The surface covered by this binder consisted of the N-terminal strand of the target, a helix carrying leucines, alanines and acidic side chains, and the loops beside them. The target was a bacterial KANL3/Tex30 alpha/beta hydrolase-like domain-containing protein, possibly just one domain of it, and the binder was a 79-residue minibinder.

Target sequence: MVFFGFPLHPPNRPGTKRADHLARVTMPMLFLQGTRDALADLKLLRPLCAKLGSRATLHIIETADHSFHGLKRSGRSDAEVLRELAETAASWAEGIEGIQSKIVLQ

Starting binder: GHYHMYNLRRRGRPVAVVPASTRPPVPPTPRQVRLASAVARALRRRGDSAARARRIRDRALEIARRASPSGDFQSVVID

Folding the sequences together gives this model.
Amino acid sequence: MVFFGFPLHPPNRPGTKRADHLARVTMPMLFLQGTRDALADLKLLRPLCAKLGSRATLHIIETADHSFHGLKRSGRSDAEVLRELAETAASWAEGIEGIQSKIVLQ
Amino acid sequence: GHYHMYNLRRRGRPVAVVPASTRPPVPPTPRQVRLASAVARALRRRGDSAARARRIRDRALEIARRASPSGDFQSVVID
């Protein structure tokens, strides 16, 4: 399961209630999150991912907002951000496939 | 909610479950199409099948059409 910007809370209303249902998710989760995402304060999201343990992987995209637009002064094009998102998701999915295949064969 | 979660009970790869939406479908944005296509290409470069990579791309676009607020990326189940 991959979240392209998990909507943890409304803008300017930090909270963790929207993450409560994640405790019941049994499949591996990847959180792709921008540092400027107004819908997910990383000070809240990082501990939540840590509490979910090995099922949760958090990957931070520097300067990206909730729509994964970077800051123009950062020198990152939209295409570079989209490539990072796609490469990270595919690499993560490949790693999970290997782990799940070994588990199923046991 | 309009939240894209899936729990695959079989050995197969997880796929997004499209939640029931009261909103009419909207076309995916060019940015959503670019992301879904980029994911499919990245899966192909890592040895995934063309058929599976295409199914993941098409599923992501379907979710975006049904539940996307304007301009936002959606949650996608990728196995």
């Amino acid at each position: 399961m991959v979240f392209f910007g998990f909507p943890l809370h409304p803008p300017n209303r930090p909270g963790t209630k929207r993450a409560d249902h994640l405790a019941r998710v049994t499949m591996p989760m990847l959180f792709l999150q921008g540092t400027r995402d107004a819908l997910a304060d990383l000070k809240l999201l990082r501990p939540l991912c840590a509490k979910l343990g090995s099922r949760a992987t958090l990957h931070i995209i520097e300067t990206a907002d909730h729509s994964f637009h970077g800051l123009k002064r950062s020198g990152r094009s939209d295409a570079e951000v989209l490539r990072e998102l796609a490469e990270t998701a595919a690499s993560w999915a490949e790693g999970i496939e290997g782990i799940q295949s070994k588990i199923v064969l046991q | 909610g309009h939240y894209h979660m899936y729990n695959l009970r079989r050995r197969g790869r997880p796929v997004a479950v499209v939640p029931a939406s009261t909103r009419p479908p909207v076309p995916p944005t060019p940015r959503q199409v670019r992301l879904a296509s980029a994911v499919a290409r990245a899966l192909r470069r890592r040895g995934d099948s063309a058929a599976r990579a295409r199914r993941i791309r098409d599923r992501a676009l379907e979710i975006a059409r049904r539940a996307s607020p304007s301009g936002d990326f959606q949650s996608v189940v990728i196995d």

All structures and outcomes here were computed rather than measured, so experiments could disagree. Each mutant was built on the current lead, initially the starting binder, and compared with it.

Versus the current lead, the R46H+F73R mutant was predicted to be the weaker binder. Arg46, in the binder's first helix, had formed salt bridges with target Glu87 and Glu94 while lying against Ala90 and Ser91. Phe73, in the binder's third strand, had rested on target Phe4, Ser67 and Phe68. The mutant could not be placed reliably on the target, and neither substitution could be singled out. Both were dropped.

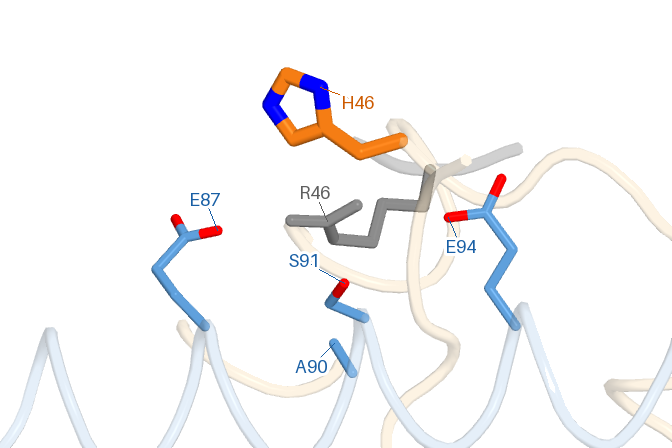
R46H overlaid on the earlier pose, with the old side chain gray, the new one orange, and target Glu87, Ala90, Ser91 and Glu94 blue. The close-ups each come from a single predicted structure, whose polar contacts are dashed; the discussion ignores those that don't recur across predictions.

Modeled next was R46S alone, and it appeared to impair binding. Again no dependable complex emerged. Serine is short and uncharged, so the likely cost was the arginine's pairing with the target glutamates. The binder kept Arg46.

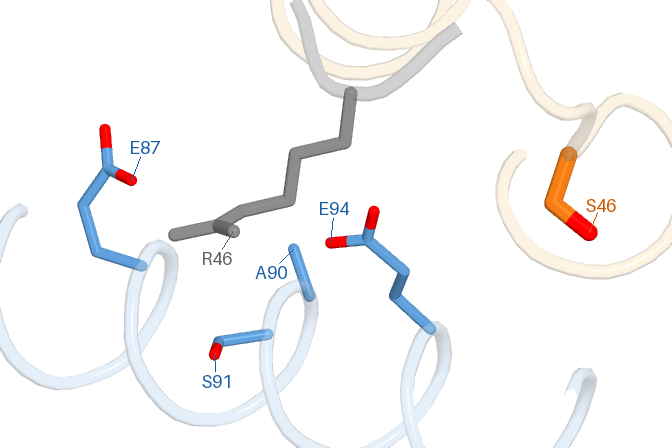
R46S overlaid on the earlier pose, near target Glu87, Ala90, Ser91 and Glu94.

With A38L+V76L, predicted binding improved. In the binder's first helix, Ala38 had only grazed target Ala86, whereas Leu38 reached target Leu82. In its third strand, Leu76 kept the valine's backbone hydrogen bond to target Val2 and its contact with Phe4. The binder shifted, bringing its Arg34 onto target Leu82 as its Leu35 left that residue. Fuller hydrophobic packing may have helped, though the credit could not be divided. This mutant became the current lead.

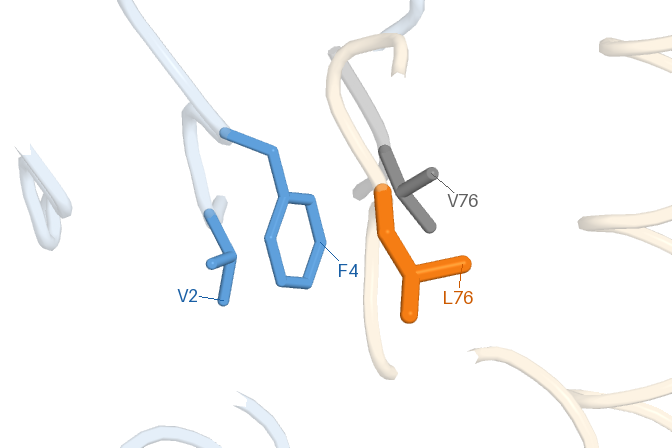
V76L beside target Val2 and Phe4.

Relative to the current lead, D79T gave an equivalent binder in the prediction. The binder's last residue made no lasting target contact as either aspartate or threonine. The pose moved and the salt bridge from binder Arg31 to target Asp78 disappeared, with no evident net cost. The substitution was not kept.

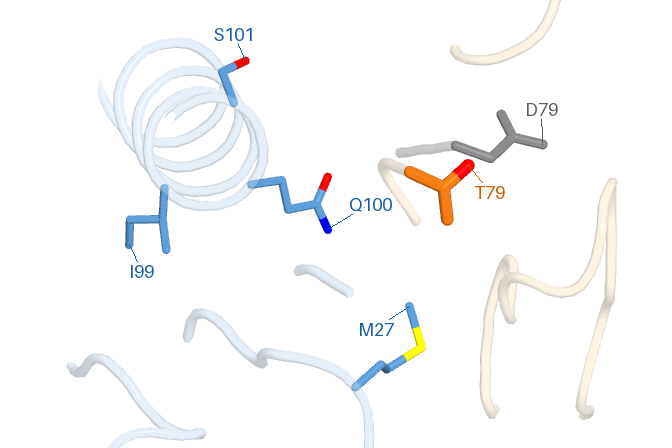
D79T with target Met27, Ile99, Gln100 and Ser101.

Given H2A, the binder was expected to bind no differently. Although the pose shifted, neither side chain at this loop position engaged the target steadily, and the histidine stayed.

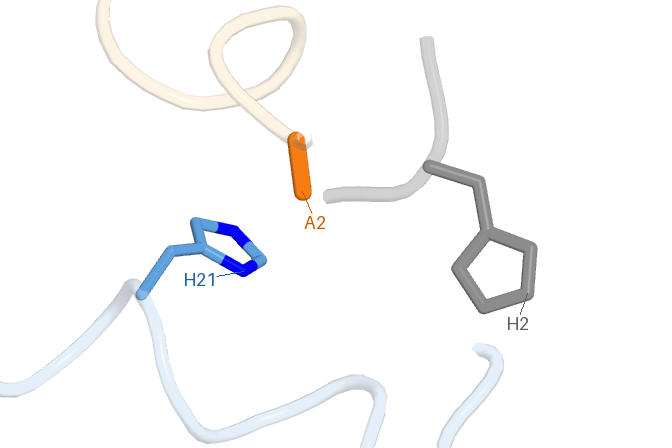
H2A near target His21, with the old binder overlaid on the new pose.

Against the current lead, the Q74L mutant was computed to be a far stronger binder. Gln74, in the binder's third strand, had hardly reached target Phe4. Leu74 packed against it and formed a backbone hydrogen bond with it, and in the shifted pose binder Phe73 also bonded to that backbone. Binder Gly71 gained a hydrogen bond to target His66, while binder Ser75 and Ile78 let go of the target strand. Since glutamine has the same backbone groups, the leucine probably acted indirectly, its nonpolar side chain settling the strand where pairing could extend. Q74L was carried forward.

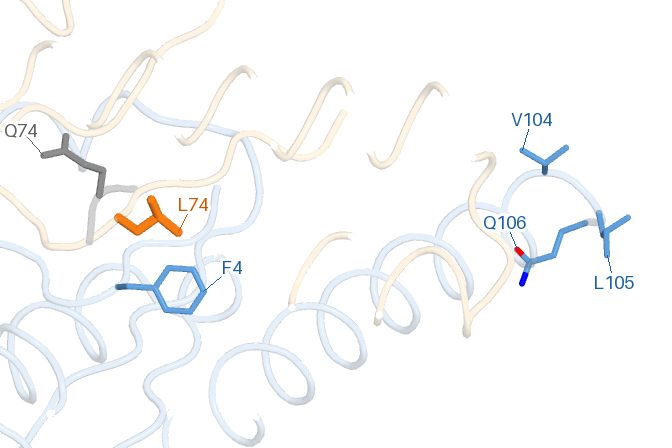
Q74L with target Phe4, Val104, Leu105 and Gln106.

When R31N was modeled, it appeared to leave binding unaffected. Arg31, in the binder's first helix, had hydrogen-bonded to target His69 and the backbone of Ser67 and Phe68, leaned on Leu82 and paired with Asp78. Asparagine retained only the bond to target Ser67. New contacts elsewhere, such as binder Val39 on target Phe4, may have compensated, or the arginine's polar bonds may have been worth little more than bonds to water. The current lead stood.

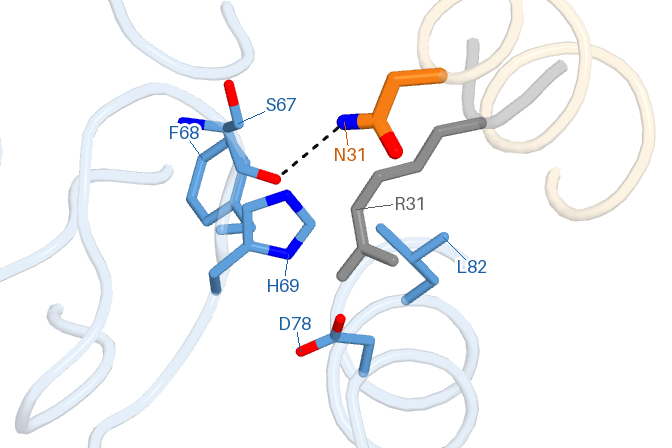
R31N among target Ser67, Phe68, His69, Asp78 and Leu82.

With R45H+R46Q, predicted binding weakened sharply. In the binder's first helix, His45 lost the arginine's salt bridge to target Glu87. Binder Gln46 still touched target Ala90 and hydrogen-bonded to Ser91, but had no charge to offer Glu87 or Glu94. The pose moved, and binder Arg52 also parted from target Glu97. This suggested that neutral polar groups were poor substitutes for positive charge along the acidic helix, and the pair was discarded.

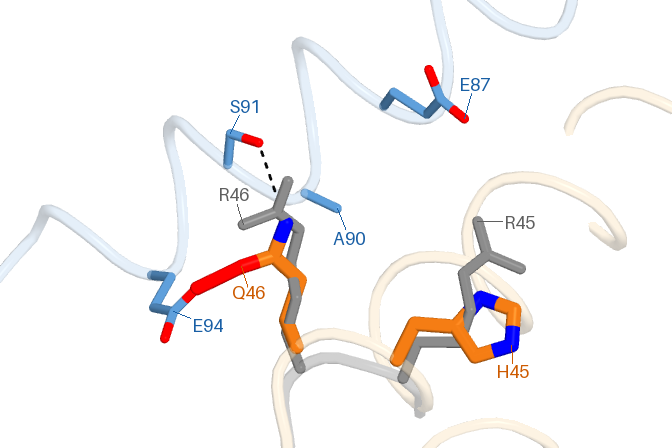
R45H+R46Q facing target Glu87, Ala90, Ser91 and Glu94.

Compared with the current lead, S70N made for an equally good binder in the model. Serine and asparagine alike only skimmed target Pro7, Arg18 and Leu39 from this binder loop, and the serine remained.

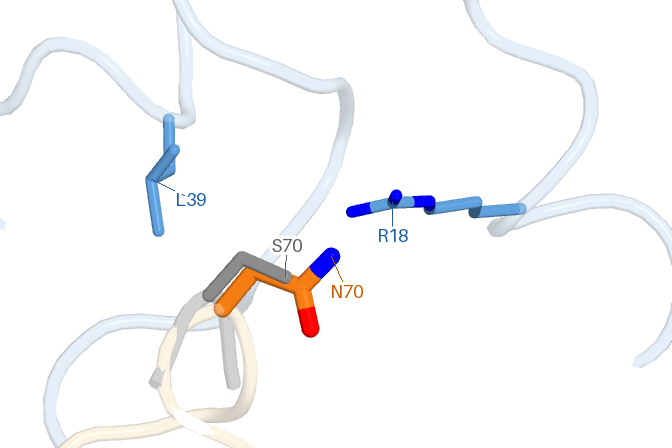
S70N near target Arg18 and Leu39.

Carrying A16Y, the binder was predicted to bind about as well as before. The loop alanine had sat at the fringe of the interface, and tyrosine reached far enough to lie against target Met1 and Val25. The added contact brought no apparent benefit, so it was not adopted.

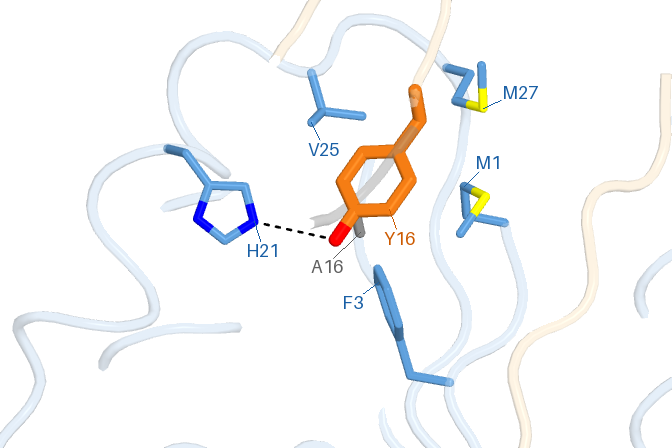
A16Y near target Met1, Phe3, His21, Val25 and Met27, with the old binder overlaid on the new pose.

Versus the current lead, L35S+R46S was predicted to be much the weaker binder. Leu35, in the binder's first helix, had nestled among target Phe4, Leu85 and Ala86, while binder Arg46 bridged target Glu87 and Glu94. The mutant gave no trustworthy pose, but the small polar serines presumably sacrificed hydrophobic packing and charge pairing together. Neither was kept, and the share owed to L35S remained unknown.

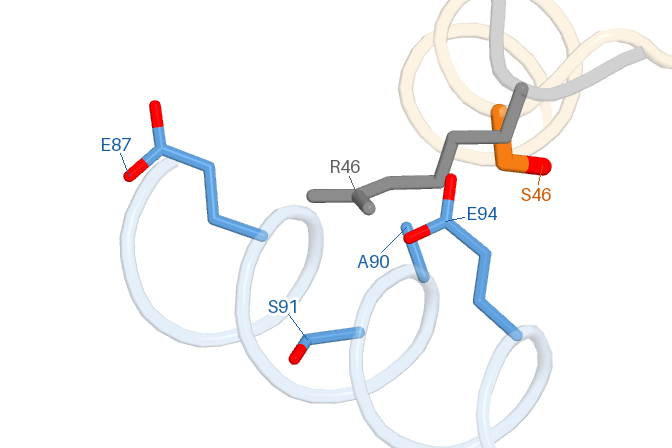
R46S with target Glu87, Ala90, Ser91 and Glu94.

The next mutant modeled was S68G, and it appeared to enhance binding. This binder loop position had no stable target contact before or after, and the contact gained lay elsewhere, between binder Tyr3 and target Pro7. Glycine allows backbone angles that serine disfavors, which might have eased the approach to the third strand, but the contacts did not really explain the gain. S68G joined the current lead.

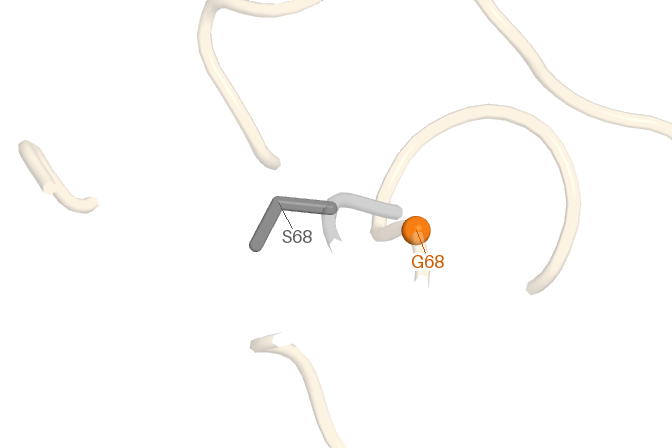
S68G, with no target residue close enough to draw.

With F73Y+L74R, computed binding fell steeply. Both binder strand positions had been hydrogen-bonded to the backbone of target Phe4, with binder Phe73 also resting on target Ser67 and Phe68. Afterward the tyrosine had no consistent contact and the arginine merely brushed target Phe4. An extra hydroxyl, a charge beside an aromatic patch, or both may have undone this stretch of strand pairing. The mutant was set aside.

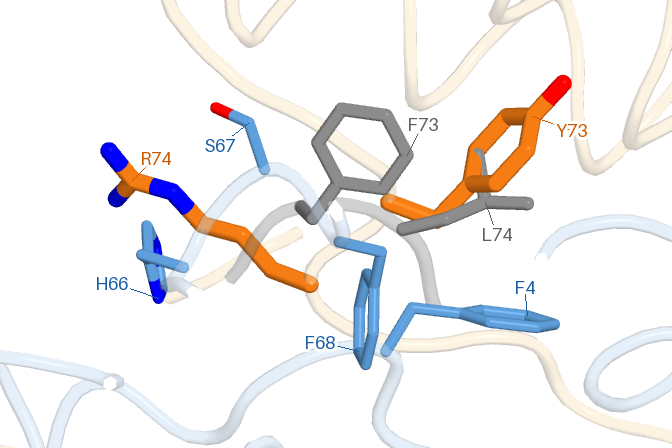
F73Y+L74R with target Phe4, His66, Ser67 and Phe68.

Relative to the current lead, I78M produced a binder of similar predicted strength. Near the binder's C-terminus, methionine lay against target Ala93 as isoleucine had, one nonpolar side chain standing in for another. The isoleucine was retained.

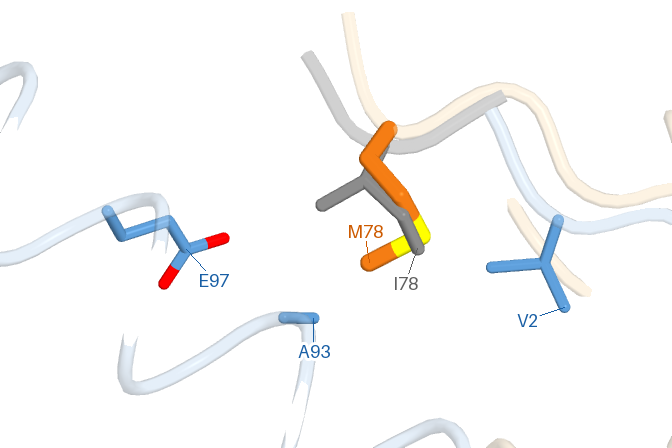
I78M near target Val2, Ala93 and Glu97.

Given I78R instead, the binder was again expected to bind no differently. Arginine gave up target Ala93 and came only marginally into contact with Glu97, forming no salt bridge. Packing at this position therefore seemed dispensable, and the current lead was unchanged.

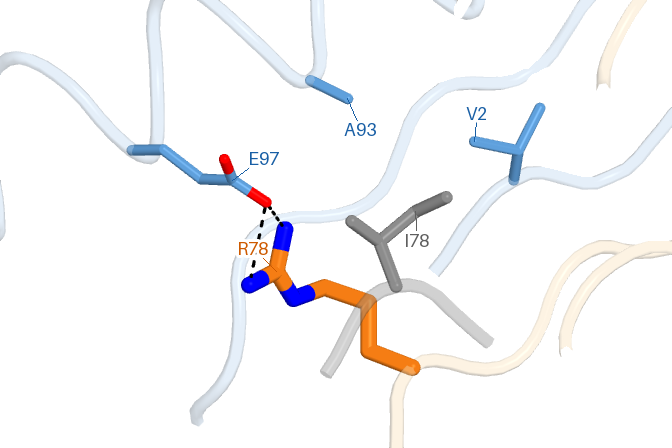
I78R near target Val2, Ala93 and Glu97.

Set against the current lead, F73I was modeled as the weaker binder. Isoleucine preserved the backbone bond to target Phe4 and touched Phe4, Ser67 and Phe68, although binder Tyr3 slipped off target Pro7. The contacts offered no clear explanation, but a side chain branched close to the backbone may have fitted less comfortably. Binder Phe73 stayed.

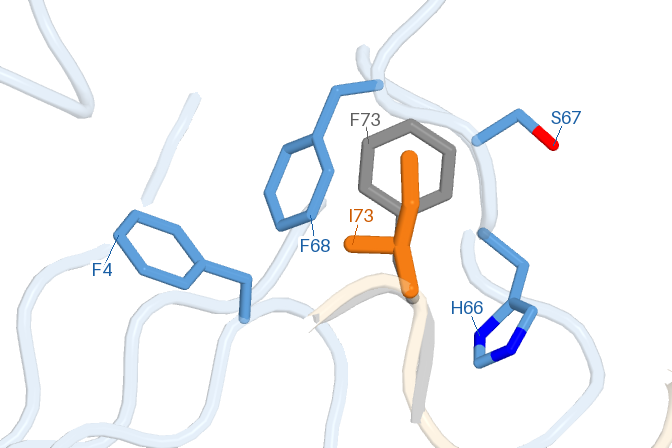
F73I with target Phe4, His66, Ser67 and Phe68.

When A42K+L76F was modeled, it appeared to impair binding severely. In the binder's first helix, Ala42 had scarcely met the target. Lys42 lay on target Ala86 and formed a salt bridge with Glu87, but binder Arg45 lost its own bridge to that glutamate. On the binder strand, Phe76 kept the backbone bond to target Val2 and the contact with Phe4, yet no longer packed against Val2. Competition for the glutamate or an oversized ring could have been responsible, and both substitutions were rejected.

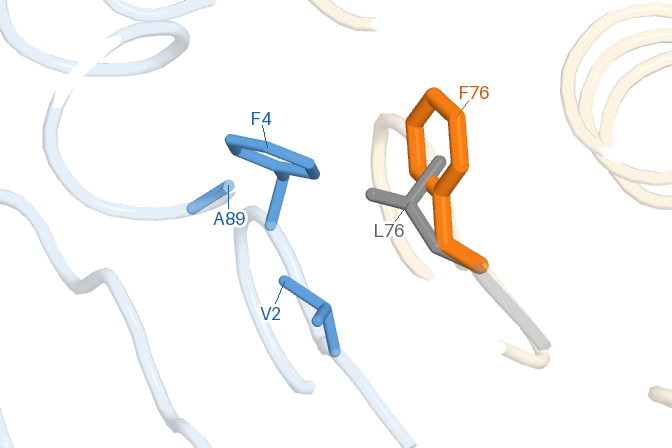
L76F with target Val2, Phe4 and Ala89.

With Y3I+F73M, predicted binding held steady. Binder Ile3 lost the loop tyrosine's contacts with target Pro7 and Arg18, and binder Met73 only grazed target Phe4, Gly5 and His66, without the backbone bond. Binder Tyr6 picked up target His21, but that hardly explained why such losses were tolerated. Neither substitution was taken up.

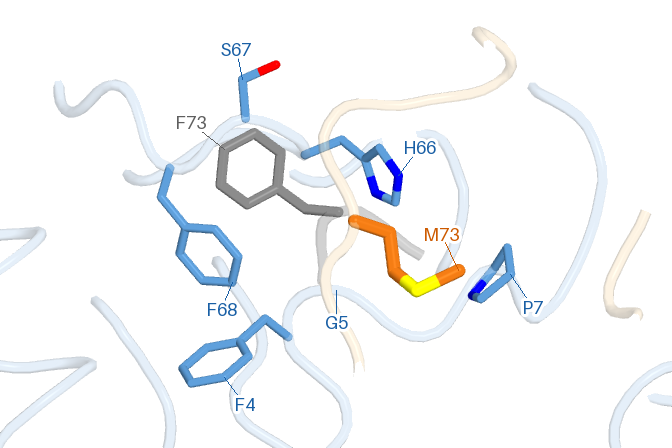
F73M with target Phe4, Gly5, Pro7, His66, Ser67 and Phe68.

The best design overall carried A38L+S68G+Q74L+V76L and was predicted to bind far better than the start, with a confidently modeled interface.

Final binder: GHYHMYNLRRRGRPVAVVPASTRPPVPPTPRQVRLASLVARALRRRGDSAARARRIRDRALEIARRAGPSGDFLSLVID

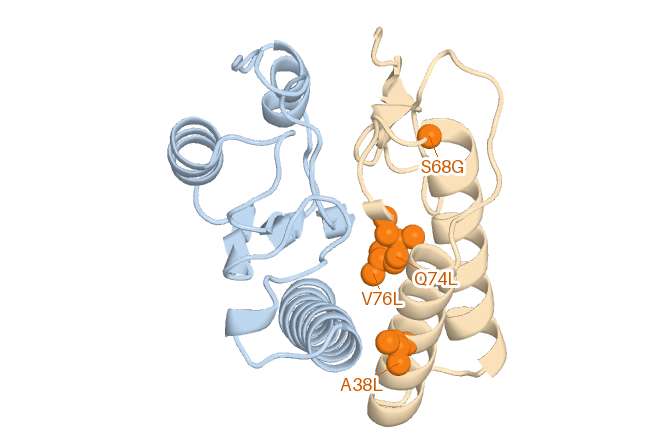
The final complex, with the target pale blue, the binder pale orange and the side chains changed from the start as orange spheres.

The predictions favored a binder that paired its third strand with target Val2 and Phe4 and laid its first helix along the target helix. On the binder strand, leucine at 74 had the clearest support, with leucine at 76 beside it and glycine at 68 in the preceding loop. Position 73 was best left as phenylalanine, although methionine was tolerated alongside Y3I. The binder helix did best with arginine at 46 facing target Glu87 and Glu94. Its Arg45, and its Leu35 and Leu38 over the target's nonpolar patch, were also favored, though like binder Leu76 they were tested only in pairs.

The changes to avoid, by these predictions, were removing the charge at binder position 46, putting isoleucine at 73, and the combinations F73Y+L74R and A42K+L76F. Binder positions 2, 16, 31, 70, 78 and 79 accepted the substitutions tried, so the priority was nonpolar packing along the paired strands and positive charge facing the target's glutamates.